Q: The target is large ribosomal subunit protein uL10 from Pseudomonadota: MSLTLDDKKAVVAEVSGKLTDAQAAVLAEYRGLSVAQMTTLRRKAHDGKVYLRVVKNTLARRAVQGTSFECLQDQMVGPLAFAVSSDPVTVAKILSEFAKDNAALKIKAGAMGGKLMSLEQIKALAVLPGREQLLAQLLGTMQAPVQKFVQTLNEVPAKFVRALAAVRDAKASAA

The starting nanobody, numbered sequentially along its chain, is: EVQLVESGGGVVQPGGSLRLSCVASRIDFRLYAVAWYRQTPGNQRDWLATIIYGIGTFYADSVKGRFTVSRDNAKNTVYLQMNSLRPEDTALYYCRDYKYDYWGQGTLVTVSS

A: All structures and binding effects here come from computation rather than measurement.

Q: What does Tyr32Trp/Ile52Asn/Gly54Gln do to the nanobody?

A: It is predicted to bind far worse, with no reliable pose. In the parent sequence, Tyr32 rests on target Glu120 and Gln121, Ile52 covers target Ala124 and Leu125, and Gly54 makes little contact. Polar asparagine may suit that nonpolar patch poorly, though its effect is not isolated.

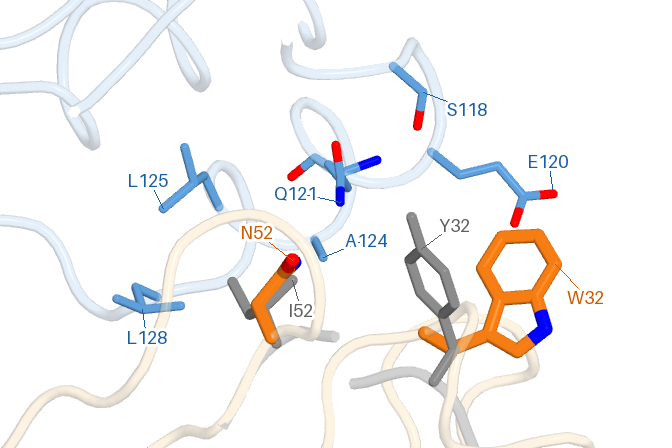
Ile52Asn and Tyr32Trp near target Glu120, Gln121, Ala124 and Leu125, with old side chains gray, new ones orange and target residues blue. These views use one predicted model apiece and draw its polar contacts as dashes; the text goes by what most predictions agree on, which may be fewer bonds.

Q: How does Ile55Trp/Tyr98Asp fare?

A: The pair is predicted to impair binding severely, leaving the new contacts uncertain. Binder Ile55 originally meets target Met117, Gln121 and Leu125, while Tyr98 hydrogen-bonds to target Glu120 and lies against Lys123 and Ala124. Tryptophan may be too bulky, and aspartate could repel that glutamate.

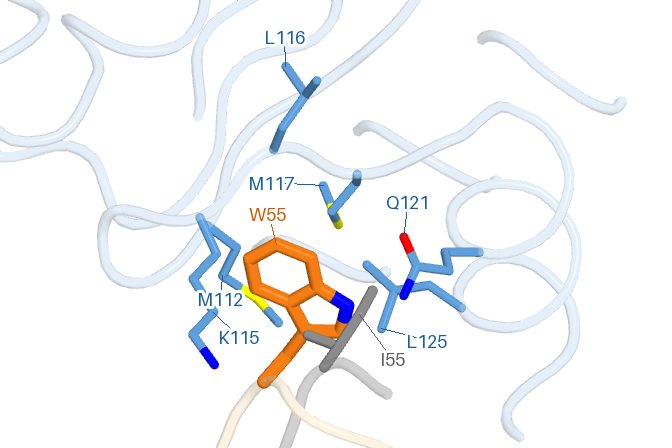
Ile55Trp beside target Met117, Gln121 and Leu125.

Q: And Tyr32Gln/Ile55Trp/Tyr98Lys?

A: This variant is also predicted to bind much worse and cannot be placed reliably. Both binder tyrosines that touch target Glu120 are gone. Neither charge at position 98 has fared well, but both come with Trp55, so charge need not be the cause.

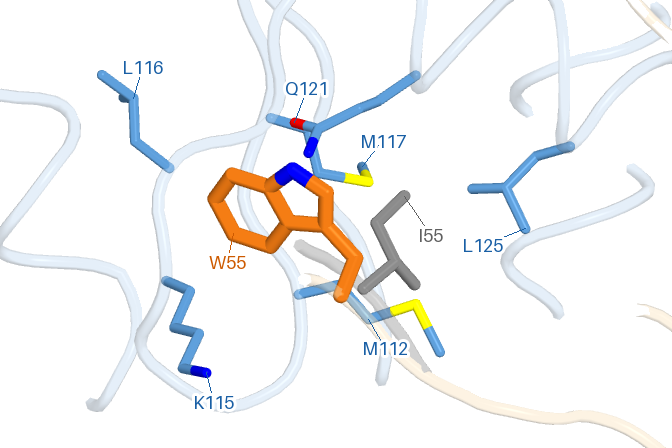
Ile55Trp among target Met112, Met117 and Leu125.

Q: What about Thr50Asn/Ile52Leu/Tyr53Ile?

A: These substitutions are predicted to impair binding greatly, and no clear pose emerges. In the parent sequence, Thr50 touches target Leu128, and Tyr53 hydrogen-bonds through its backbone to target Gln121. Isoleucine could keep that bond in principle, so disturbed packing at binder positions 50 and 52 is a plausible cause.

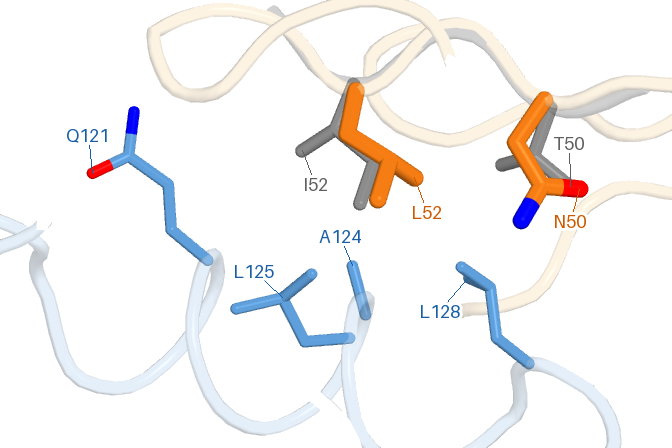
Ile52Leu and Thr50Asn facing target Ala124, Leu125 and Leu128.

Q: What happens with Tyr53Thr/Ile55Pro/Phe58Val?

A: The nanobody is predicted to bind far worse, with its placement unresolved. Its original Phe58 lies against target Met112, Leu125 and Leu128. Valine probably cannot span that hydrophobic surface, and proline may distort the binder's CDR2 loop.

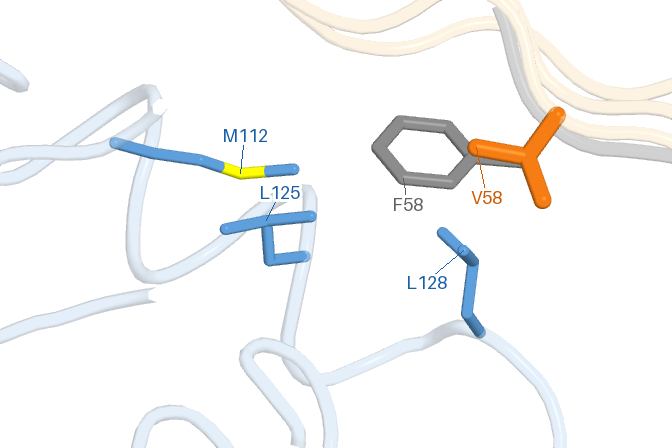
Phe58Val opposite target Met112, Leu125 and Leu128.

Q: How about Ala33Asn/Tyr53Asn/Tyr98Leu?

A: This combination is predicted to improve binding and becomes the parent sequence. Binder Asn33 sits against target Ala124, which alanine only grazed, and Asn53 keeps the backbone hydrogen bond to target Gln121. Leu98 gives up tyrosine's contacts with target Glu120 and Lys123 and lies on Ala124 and Val127, a sensible match of nonpolar side chains.

The pose also shifts. Binder Pro41 gains contact with target Phe149, and binder Lys99 with target Glu120, while Tyr32 leaves target Glu120 and Ile55 leaves target Leu125. Closer packing around target Ala124 may explain the gain, but no single substitution can take the credit.

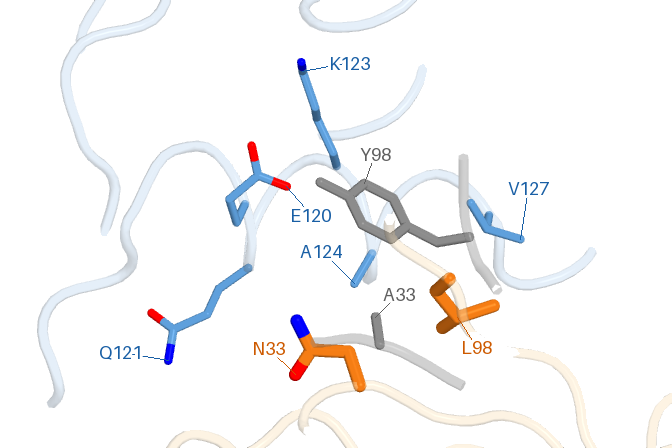
Tyr98Leu and Ala33Asn around target Glu120, Ala124 and Val127.

Q: What follows from Asn33Gly/Ile52Arg/Leu98Phe?

A: It is predicted to bind much worse than the new parent sequence, without a trustworthy pose. All three replaced residues touch target Ala124. Glycine removes a side chain there, phenylalanine adds bulk, and arginine may force a charge against nonpolar surface.

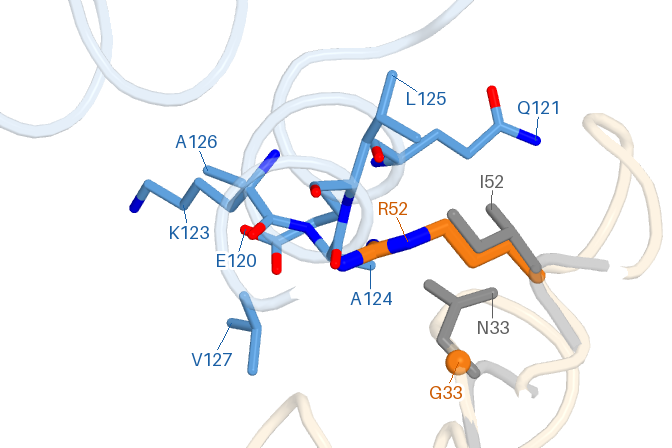
Ile52Arg and Asn33Gly along target Gln121, Ala124 and Leu125.

Q: And Ile52Leu/Phe58Tyr/Leu98Ile?

A: Though conservative, these substitutions are predicted to impair binding sharply, and the new interface is undetermined. The parent sequence uses these positions to cover target Met112, Gln121, Ala124, Leu125, Val127 and Leu128. Altered branching and an added hydroxyl are small changes, suggesting that shape matters as well as hydrophobicity.

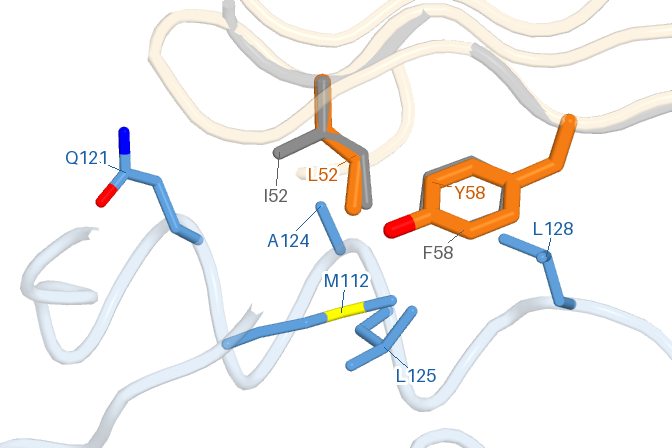
Ile52Leu and Phe58Tyr near target Met112, Ala124, Leu125 and Leu128.

Q: What does Phe58Glu/Leu98Ile do?

A: The variant is predicted to bind far worse, in a different pose. Binder Glu58 finds no lasting partner, and Ile98 touches target Thr20 instead of Ala124 and Val127. Burying a carboxylate on phenylalanine's hydrophobic patch would be costly, which may explain the move.

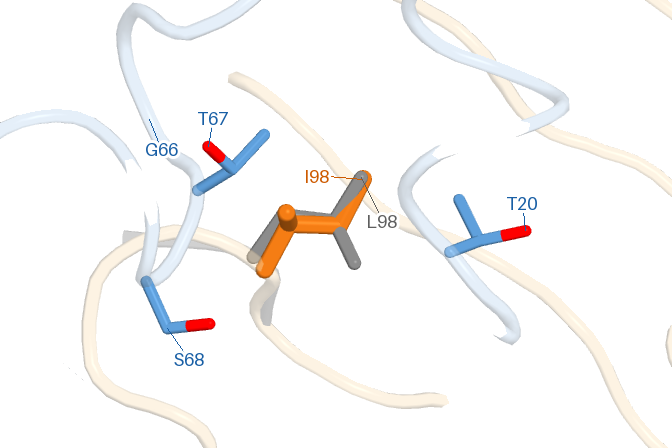
Leu98Ile with target Thr20, Gly66, Thr67 and Ser68.

Q: How does Thr50Val/Ile55Phe/Phe58Tyr compare?

A: It is predicted to impair binding heavily and yields no dependable pose. In the parent sequence, Thr50 and Phe58 share target Leu128, and Ile55 meets target Met117 and Gln121. The added ring or Tyr58's hydroxyl might crowd this surface, but the contacts do not settle the cause.

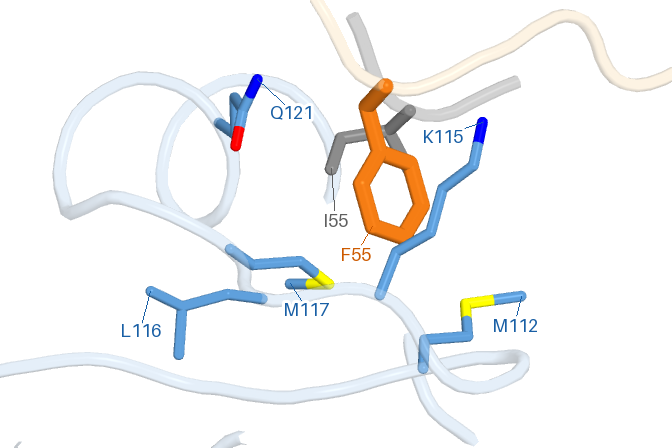
Ile55Phe beside target Lys115, Met117 and Gln121.

Q: What about Gly54Asp/Lys99Asn?

A: This variant is predicted to bind better and is carried forward as the parent sequence. Where binder Gly54 only brushed target Lys115 and Gln121, Asp54 forms a backbone hydrogen bond to that lysine. Binder Asn99 still touches target Glu120 and adds a hydrogen bond to its backbone. The pose shifts, and binder Pro41 loses target Phe149.

Lysine might seem the natural partner for glutamate, yet it only rested against it, and a short amide may be better placed to reach the backbone. Aspartate's charge may also suit the nearby target lysine. Either substitution, or both, could supply the gain.

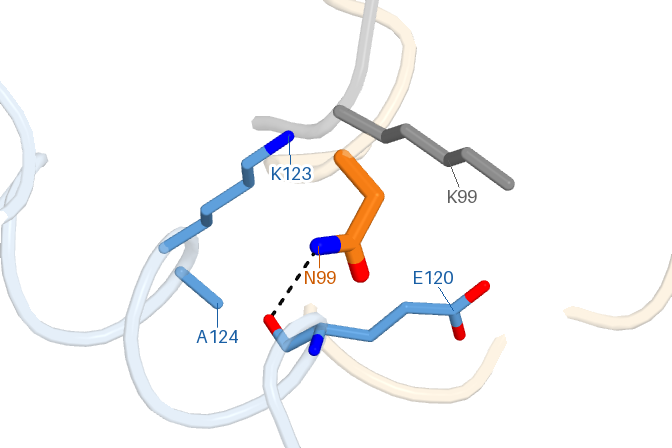
Lys99Asn next to target Glu120, Lys123 and Ala124.

Q: And Asp54Tyr/Asn99Tyr?

A: The two tyrosines are predicted to impair binding greatly, with no settled pose. They replace the residues bonded to target Lys115 and Glu120, and large rings may not fit where short polar side chains do.

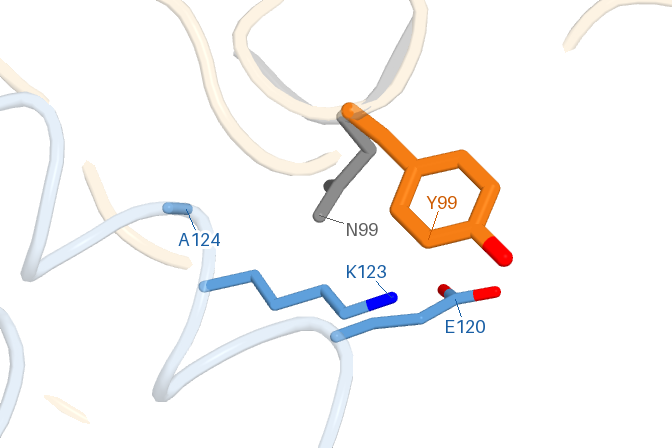
Asn99Tyr near target Glu120, Lys123 and Ala124.

Q: What is the effect of Thr50Trp/Asp54Asn?

A: The result is predicted to bind much worse, and its contacts are uncertain. Tryptophan may clash where the small binder Thr50 meets target Leu128. Asn54 could retain the backbone bond to target Lys115 but removes a potentially helpful charge.

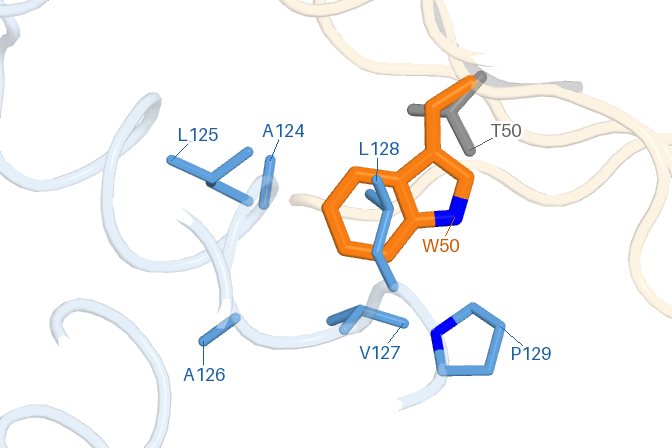
Thr50Trp by target Leu125, Leu128 and Pro129.

Q: How does Asn33Arg/Ile52Leu do?

A: This pair is predicted to impair binding severely, giving no convincing pose. Both replaced residues touch target Ala124, where arginine may lack room. Every variant containing Ile52Leu fares badly, although that substitution never appears alone.

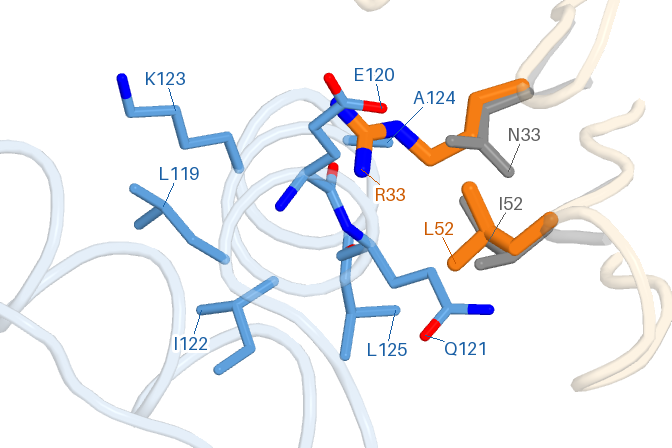
Asn33Arg and Ile52Leu facing target Gln121, Ala124 and Leu125.

Q: What about Ile55Leu/Phe58Gly/Leu98Tyr?

A: It is predicted to bind far worse and cannot be positioned with confidence. Glycine removes the ring covering target Met112, Leu125 and Leu128, a likely cost. Leu55 changes the shape offered to target Met117, and restoring Tyr98 may disturb the contact with target Val127.

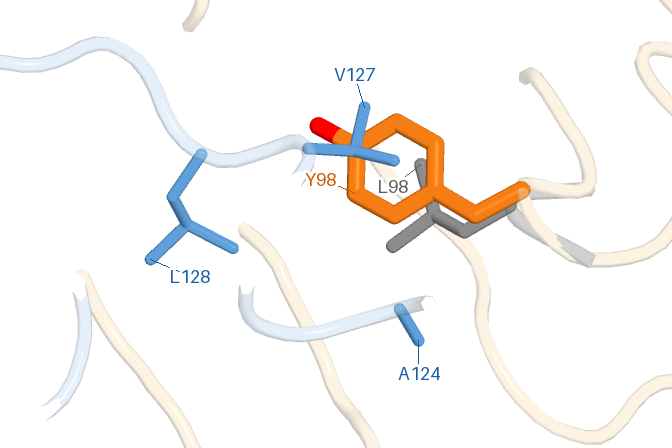
Leu98Tyr beside target Ala124, Val127 and Leu128.

Q: Which design is best overall?

A: Ala33Asn/Tyr53Asn/Gly54Asp/Tyr98Leu/Lys99Asn is predicted to bind far better than the starting nanobody, with a confidently modelled interface: EVQLVESGGGVVQPGGSLRLSCVASRIDFRLYNVAWYRQTPGNQRDWLATIINDIGTFYADSVKGRFTVSRDNAKNTVYLQMNSLRPEDTALYYCRDLNYDYWGQGTLVTVSS

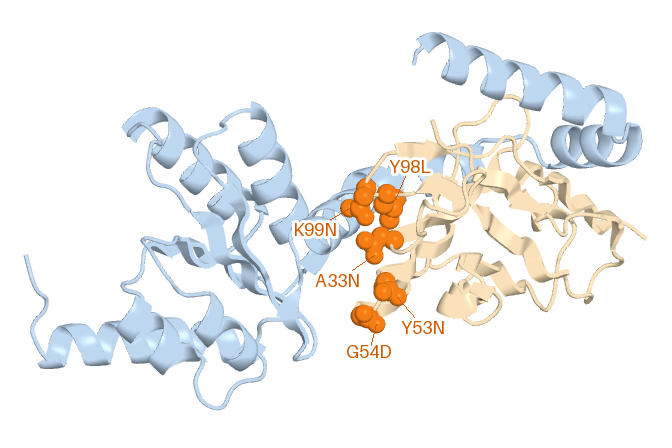
The whole complex, with the target pale blue, the binder pale orange and side chains that differ from the start as orange spheres.

Q: What does this target want from a binder?

A: The predictions favor closely fitted hydrophobic side chains. Binder Ile52, Ile55, Phe58 and Leu98, with the small Thr50, cover target Met112, Met117, Ala124, Leu125, Val127 and Leu128. In the binder's framework, Trp47 extends that cover to target Pro129 and Leu134, and joins Asp46 in contacting target Gln137.

Around this core they favor short polar residues: Asn33 against target Ala124, Asn53 and Asp54 making backbone hydrogen bonds to target Gln121 and Lys115, and Asn99 bonding to the backbone of target Glu120.

They disfavor charge at binder positions 52 and 58, shrinking Phe58, and large rings at 50, 54, 55 or 99. Even conservative core swaps look risky. Because every variant combines substitutions, these preferences for individual positions remain inferences.